# Tuning a nanobody against a Sphingobacterium glutaredoxin

An arginine on a surface loop marks the site studied here, on a glutaredoxin family protein from Sphingobacterium. It offers a binder a positive charge, a long side chain to lean against and backbone groups for hydrogen bonding. The binder is a 123-residue nanobody, or VHH. All structures and binding effects described here are computed, and none has been measured experimentally.

Target sequence: MARIIKFEKNDCVPCAQVSAYLDNKGVSYETVNPFDEPELAVKFKVRTVPTVIVLEGEEVKHRVIGFKPQELDEAISQ

Starting nanobody: QVQLQESGGGLVQAGGSLRLSCTASGRTLSNYIVGWFRQAPGKDREFVAAIIVRAGVSDNAGSVKGRFTISRDNAKNTVYLQMNSLKPEDTAVYYCAAISDFSYDKSEYYDYWGQGTQVTVSS

Backbone model:
Amino acid sequence: MARIIKFEKNDCVPCAQVSAYLDNKGVSYETVNPFDEPELAVKFKVRTVPTVIVLEGEEVKHRVIGFKPQELDEAISQ
Amino acid sequence: QVQLQESGGGLVQAGGSLRLSCTASGRTLSNYIVGWFRQAPGKDREFVAAIIVRAGVSDNAGSVKGRFTISRDNAKNTVYLQMNSLKPEDTAVYYCAAISDFSYDKSEYYDYWGQGTQVTVSS
């Protein structure tokens, strides 16, 4: 099963845009604030927010940096 | 406002070590990410390493991984870059920078900058 993680923080306009996009598509995802979980962010090489990571097991299958609807569509269509 | 001052640069032979310091005044660094960048002549400013100061969690560029260690001393409001196993390609002006947002691997993200310190590694 694919695991979708959205790295975000409060008061982040493009983070809110990603959330609204994924919610409108009916996609389930985890939300992580990298200031609360910085070791997880470094583990997945997340250096900016918003970043969406799609995992299959331990493997990063997709990485979407910023609000990019076409890339998000590709990431969630799997 | 945060003001940053680097120190510790100089001339060193290949294989040697230097420790750079980045001391802040004006505000504590506890809510900032502090990054080190370097710029060799004729090149763009390159991300070297960053530390999420509150957590003490660091991230290094691949080119310096295993050789450079970034750390903090909150009591001194200072971030350090320990540079070991230095190579001639590490020769550059090194800058520290600070930002209060989680976007740290490009120089254009940073709000506050030091003046830079020269590191020269001879063969």

Residues are numbered sequentially along each chain, without an antibody numbering scheme. The arginine is target Arg47, and it lies near loop residues Pro34 and Phe35 and a helix bearing Pro38, Glu39, Ala41 and Val42. The nanobody meets this site mainly through its three binding loops, CDR1, CDR2 and CDR3. Each mutant is made from, and compared with, the working design, meaning the best one so far.

## 1. D101H

D101H, in CDR3, is predicted to bind more weakly than the starting nanobody. Binder Asp101 rests against target Lys9 and forms a salt bridge with it, a pairing of opposite charges. Histidine cannot supply the negative charge, which may explain the setback, although the mutant's pose is too uncertain to show new contacts. Asp101 stays.

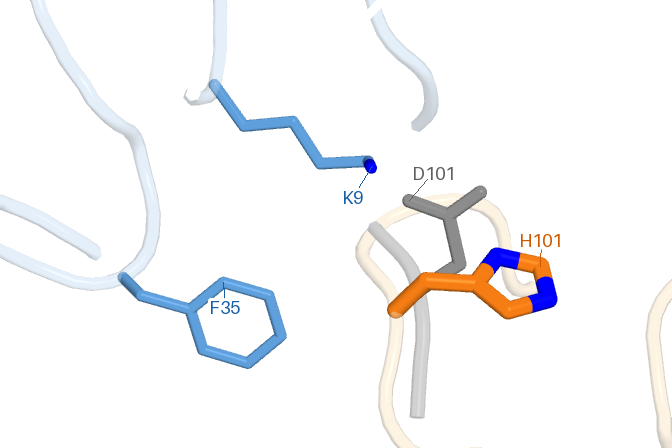
D101H beside target Lys9 and Phe35, with the old side chain gray, the new one orange and target residues blue. Here and below, any dashes link polar atoms that lie close in one sampled model; the description keeps to bonds found in a majority of the models.

## 2. S100L

For S100L, also in CDR3, the predicted effect is negative. Binder Ser100 only grazes target Phe35, and with leucine the complex has no reliable model. The larger side chain might crowd the loop, but the contacts give no clear cause. Serine is kept.

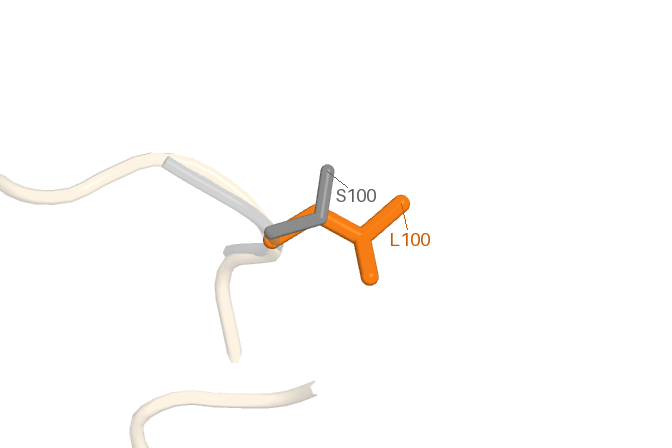
S100L, with no target residue near enough to draw.

## 3. S58D

S58D, in CDR2, leaves predicted binding about the same. Serine and aspartate both just brush target Val42, so the added charge finds no partner. The working design is unchanged.

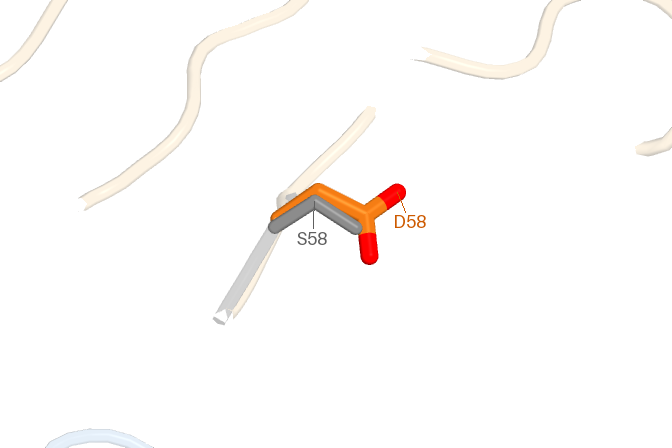
S58D, with no target residue within drawing range.

## 4. F102W

F102W, in CDR3, is predicted to bind more tightly. Binder Phe102 sits among target Pro34, Phe35, Ala41, Arg47, Thr48 and Val49, and its backbone hydrogen-bonds to that of Val49. Tryptophan keeps that bond and most of those neighbors, while also reaching target Pro38 and hydrogen-bonding to the backbone of Val46.

Its larger ring system probably fills the site better, and it carries an NH donor that phenylalanine lacks. This mutant becomes the working design.

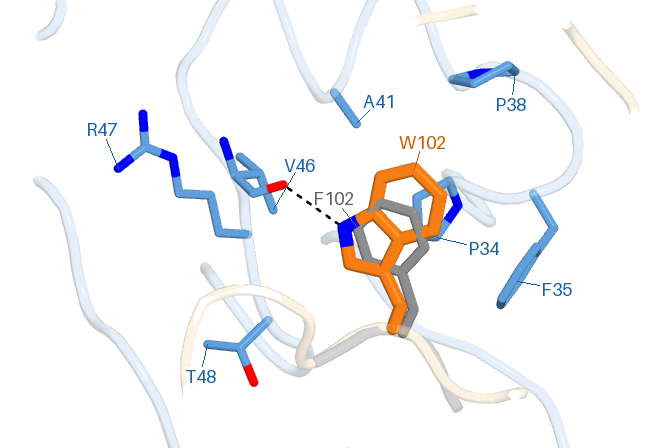
F102W among target Pro34, Phe35, Pro38, Ala41, Val46, Arg47 and Thr48.

## 5. D101Y

D101Y is expected to reduce affinity sharply. Tyrosine puts a bulky, neutral ring in place of the acid that pairs with target Lys9, and no dependable pose emerges. As with histidine, the missing charge is a plausible cause. The substitution is dropped.

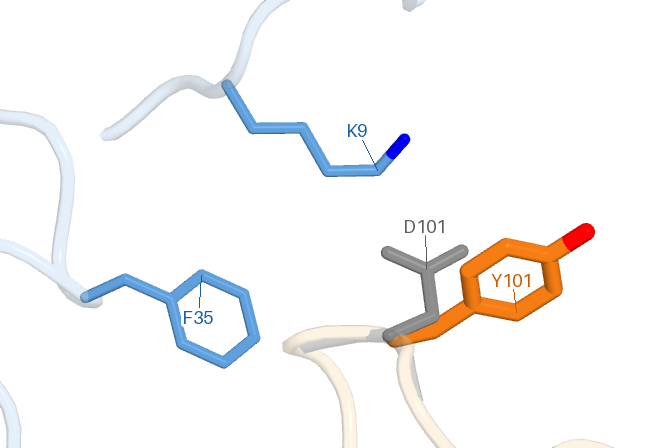
D101Y laid onto the earlier design's pose, near target Lys9 and Phe35.

## 6. S58T

With S58T, the prediction hardly moves. Threonine adds a methyl group but, like serine, makes only glancing contact with target Val42. Binder position 58 appears peripheral, and it remains serine.

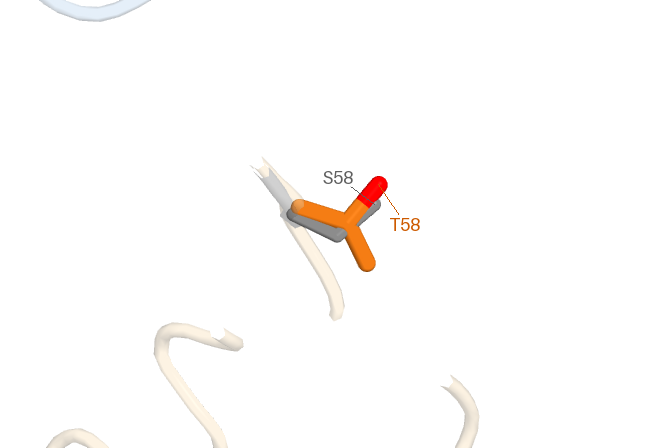
S58T, with no target residue close enough to appear.

## 7. I33L

I33L, in CDR1, comes out far behind in the prediction. Binder Ile33 lies against the ring of target Phe35, whereas the leucine mutant cannot be placed with confidence. The two side chains are equally large and both hydrophobic, but isoleucine branches closer to the backbone, so shape is the likely issue. Ile33 is retained.

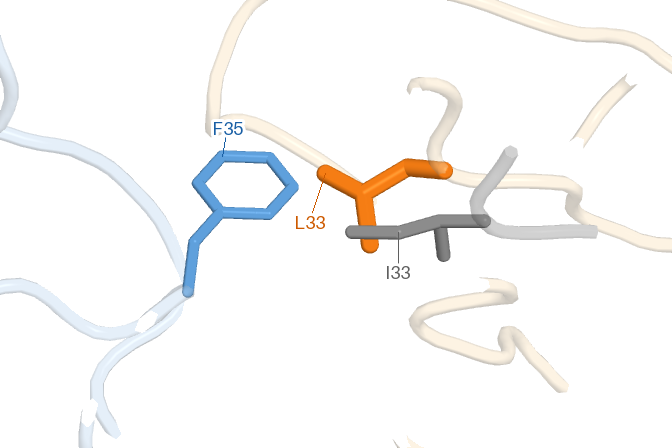
I33L next to target Phe35.

## 8. D101E

D101E has an essentially neutral predicted effect. Glutamate, longer by one methylene group, preserves the salt bridge with target Lys9, though not the close packing that aspartate has there. Together with the histidine and tyrosine results, this suggests that charge matters more than exact length. With nothing gained, aspartate stays.

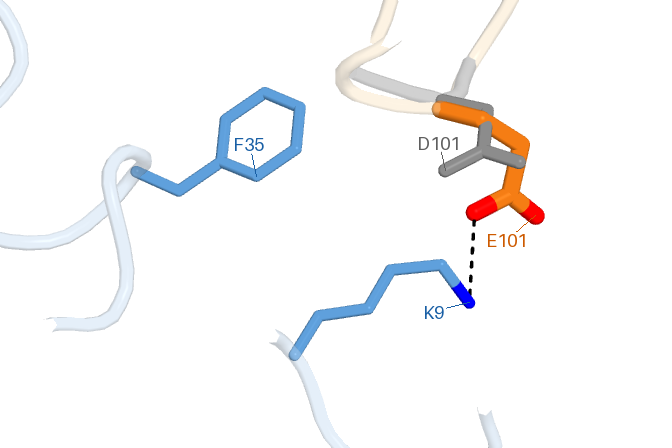
D101E alongside target Lys9 and Phe35.

## 9. V57T

V57T, in CDR2, is predicted to diminish binding greatly. Binder Val57 nestles against Pro38, Glu39 and Val42 on the target helix, and the mutant has no trustworthy pose. Threonine has nearly the same shape but trades a methyl for a hydroxyl. That polar group may be costly to bury against a largely nonpolar patch. Valine remains.

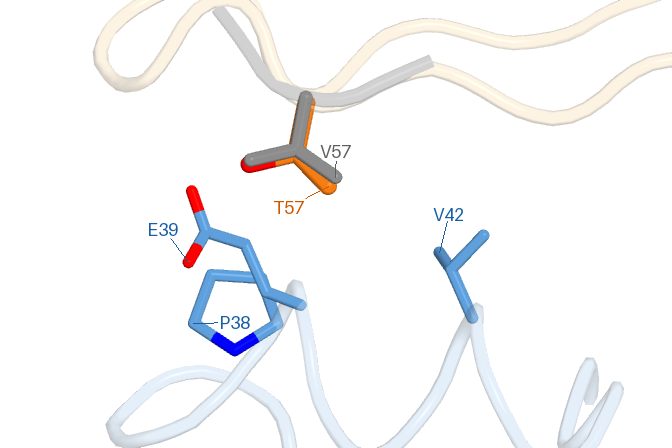
V57T overlaid on the earlier design's pose, by target Pro38, Glu39 and Val42.

## 10. D101W

The predicted effect of D101W is strongly negative. Tryptophan cannot form a salt bridge with target Lys9, and the placement of the nanobody becomes uncertain. An aromatic ring can interact favorably with a lysine, but here it seems a poor substitute for an acid. The mutant is set aside.

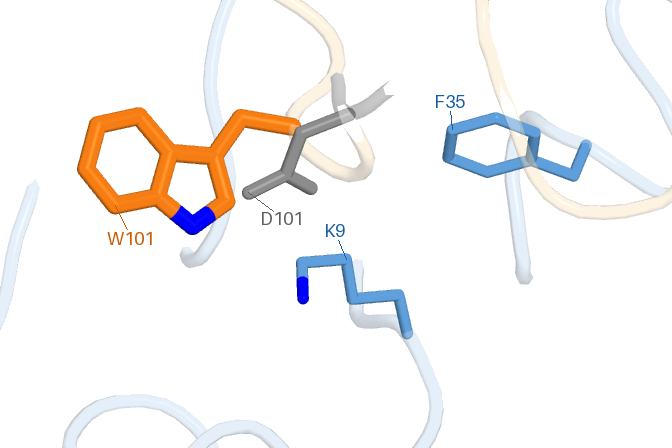
D101W in the vicinity of target Lys9 and Phe35.

## 11. W102Y

W102Y is predicted to bind much more weakly. Binder Trp102 contacts the target from Pro34 and Phe35 across to Thr48 and hydrogen-bonds to the Val46 backbone, while tyrosine yields no reliable pose. Phenylalanine does give a stable model at this position, so smaller size alone is an unlikely explanation. The hydroxyl at the ring's tip may clash or be buried without a partner. Trp102 stays.

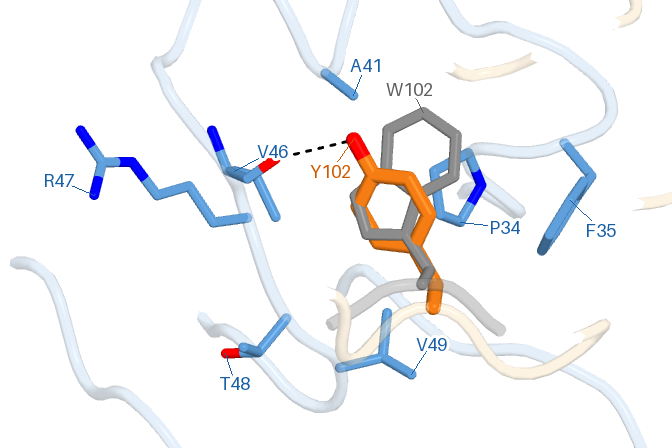
W102Y surrounded by target Pro34, Phe35, Ala41, Val46, Arg47, Thr48 and Val49.

## 12. D101M

D101M falls well behind the working design in the prediction. The acid facing target Lys9 is gone, and the modeled complex is again uncertain. Methionine is flexible and has no ring, which points to lost charge as the common factor among the neutral replacements. Asp101 is kept.

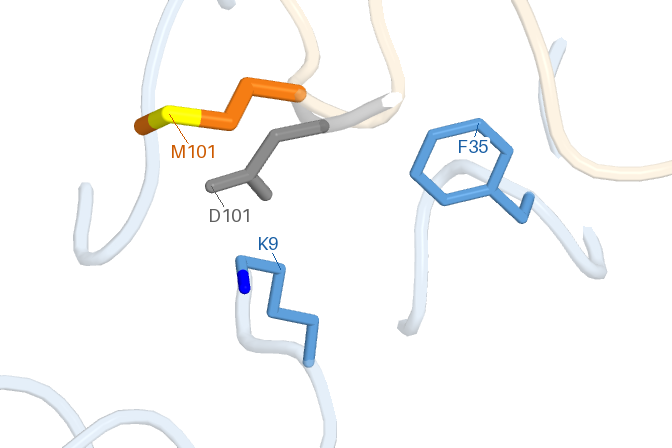
D101M near target Lys9 and Phe35.

## 13. D105E

D105E, in CDR3, is expected to enhance affinity. Binder Asp105 touches target Arg47 without forming a salt bridge, whereas glutamate keeps the contact and makes the bridge. Its extra length probably brings the carboxylate within reach of the arginine's charged tip. Elsewhere, binder Ala55 gains a contact with target Pro38. The working design is now F102W/D105E.

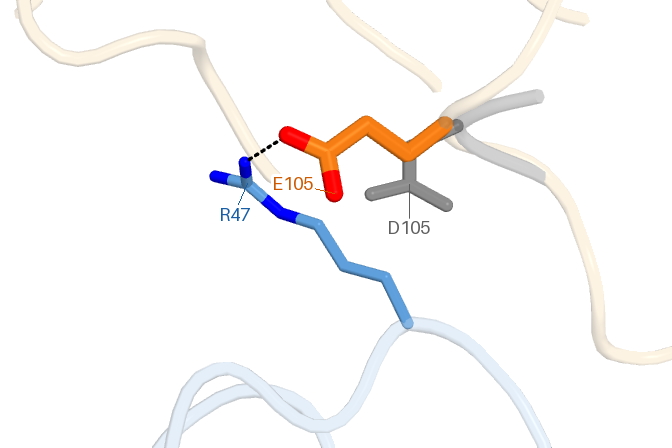
D105E with target Arg47.

## 14. D101H

On this new background, D101H is predicted to reduce affinity. Binder His101 only skims target Lys9 and Phe35, and the salt bridge is absent. Binder Ala55 also loses touch with target Pro38, and binder Lys65 comes close to target Lys45, a potentially repulsive pairing. These shifts suggest that the Lys9 bridge helps position the whole nanobody. Histidine is not carried forward.

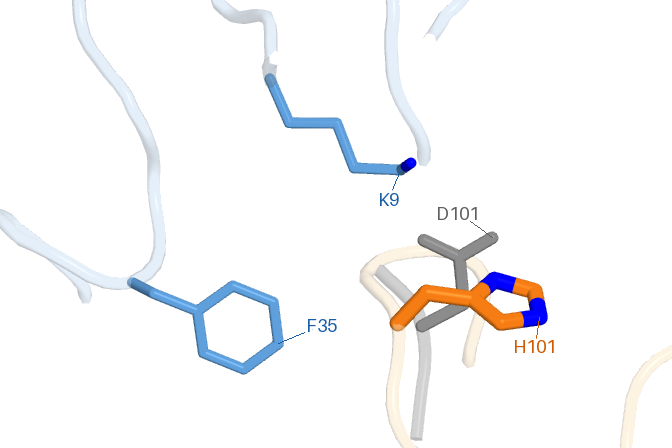
D101H shown with target Lys9 and Phe35.

## 15. K106R

K106R, in CDR3, has a large negative effect on predicted binding. Binder Lys106 has no persistent contact with the target, yet the arginine mutant lacks a credible pose despite keeping the charge. The contacts do not explain this result. Lysine stays.

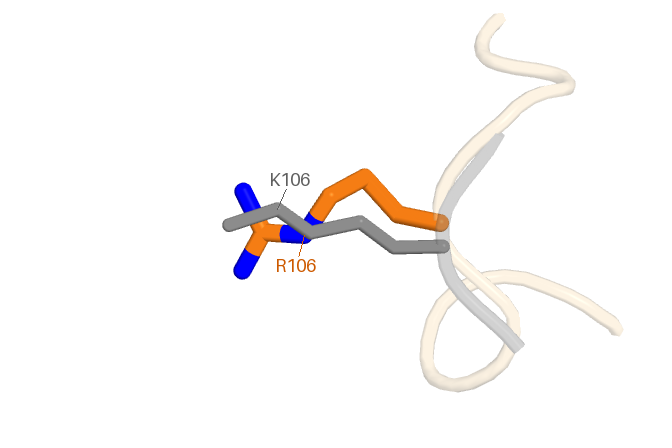
K106R placed on the earlier design's pose, with no target residue near enough to show.

## 16. W102F

Restoring phenylalanine with W102F is predicted to diminish binding. Phe102 retains the backbone bond to target Val49 and contacts with Pro34, Phe35, Arg47, Thr48 and Val49. It gives up target Pro38 and Ala41, as well as the hydrogen bond to Val46. Binder Ile52 now meets Pro38, apparently without making up the loss. The result agrees with mutant 4, and tryptophan is retained.

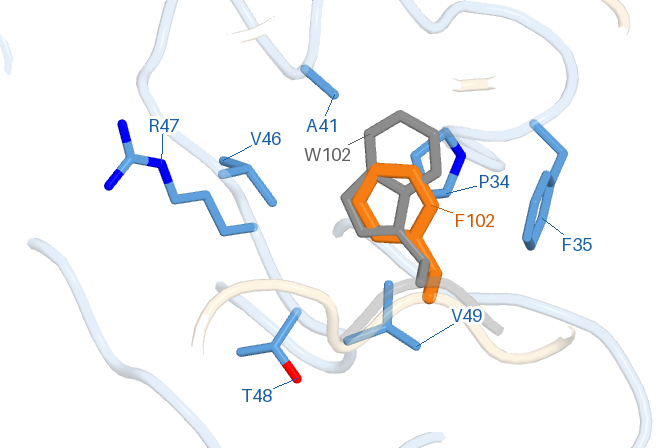
W102F amid target Pro34, Phe35, Ala41, Val46, Arg47, Thr48 and Val49.

## 17. E105F

E105F is expected to lower affinity substantially. Phenylalanine still lies against target Arg47, but the salt bridge disappears. Both aspartate and phenylalanine touch this arginine and trail glutamate, so the benefit seems to require a negative charge at the proper reach. Glu105 remains.

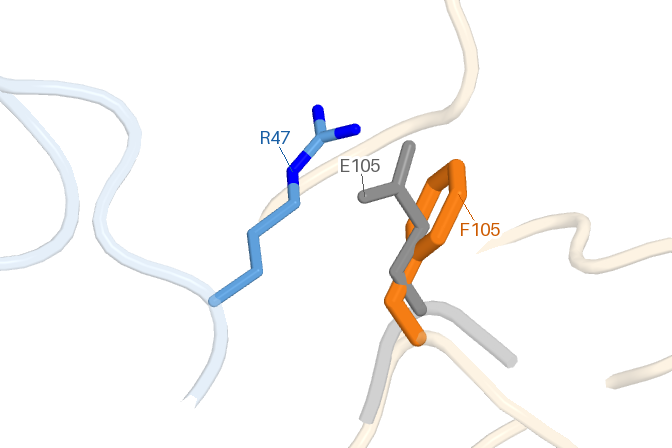
E105F beside target Arg47.

## 18. Y104H

With Y104H, in CDR3, predicted binding is far weaker. Binder Tyr104 leans on target Arg47, and their backbones share a hydrogen bond. Histidine could in principle make the same backbone bond, yet the mutant's pose is unresolved. Its smaller, more polar ring may support the arginine or the binder's own loop less well. Tyrosine is kept.

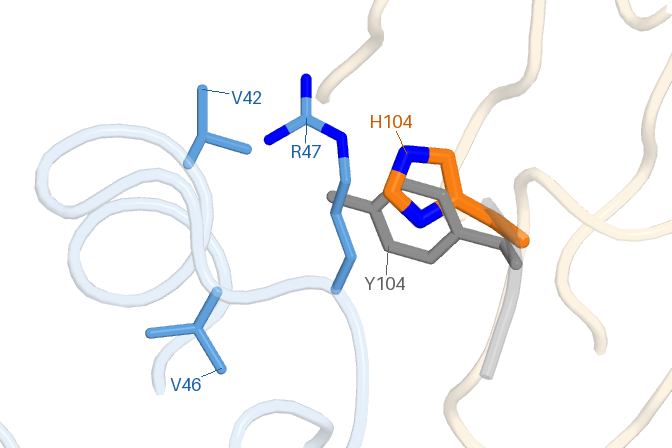
Y104H near target Val42, Val46 and Arg47.

## 19. Y109D

Y109D, in CDR3, comes out ahead in the prediction. Neither tyrosine nor aspartate makes lasting contact with the target, so direct interactions do not account for the gain. An effect on loop shape or on overall charge is possible but unproven. The substitution joins the working design.

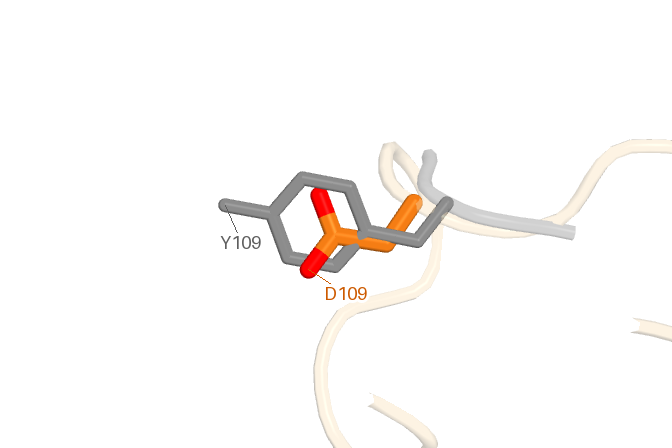
Y109D, with no target residue close enough to be drawn.

## The resulting design

The best design overall is F102W/D105E/Y109D. It is predicted to bind much more tightly than the starting nanobody, and its interface is modeled with confidence.

Final nanobody: QVQLQESGGGLVQAGGSLRLSCTASGRTLSNYIVGWFRQAPGKDREFVAAIIVRAGVSDNAGSVKGRFTISRDNAKNTVYLQMNSLKPEDTAVYYCAAISDWSYEKSEDYDYWGQGTQVTVSS

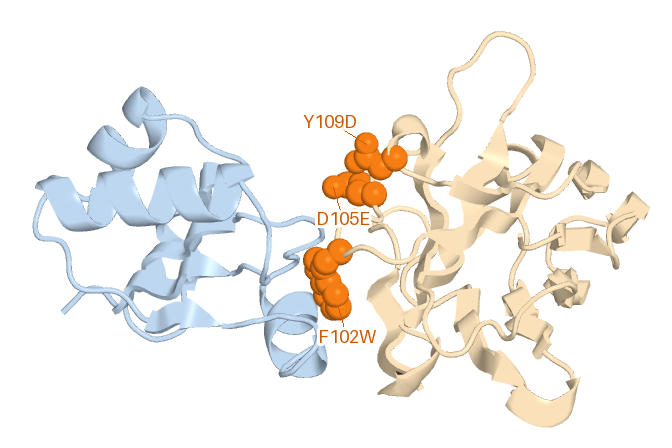
The whole final complex, with the target pale blue, the binder pale orange and side chains that differ from the start as orange spheres.

## What the predictions favor on this target

The predictions favor a large aromatic side chain at binder position 102, among target Pro34, Phe35, Pro38 and Ala41. Tryptophan does best, probably by combining broad contact with a hydrogen bond to the target's Val46 backbone. Phenylalanine is less favorable, and tyrosine much less so.

The target's positive charges call for well-placed acids. Lys9 accepts aspartate or glutamate at binder position 101, while Arg47 prefers the longer glutamate at 105. In the final model, binder Asp59 also forms salt bridges with target Lys45 and Arg47. Binder Tyr104 and framework Phe47 flank the arginine, and binder Asn60 and Ser103 hydrogen-bond to target Arg47 and Thr48, respectively. Of these supporting residues, only Tyr104 is varied here.

The nonpolar contacts appear to need a close fit, with binder Ile33 against target Phe35 and binder Val57 against the helix. Binder position 58 tolerates the small substitutions tried, and aspartate is favored over tyrosine at 109 for reasons the contacts do not reveal.

The predictions argue against neutral residues at binder positions 101 and 105, and against leucine at 100 or histidine at 104. They also warn against assuming that a conservative substitution is harmless, since I33L, V57T and K106R each carry a large predicted cost.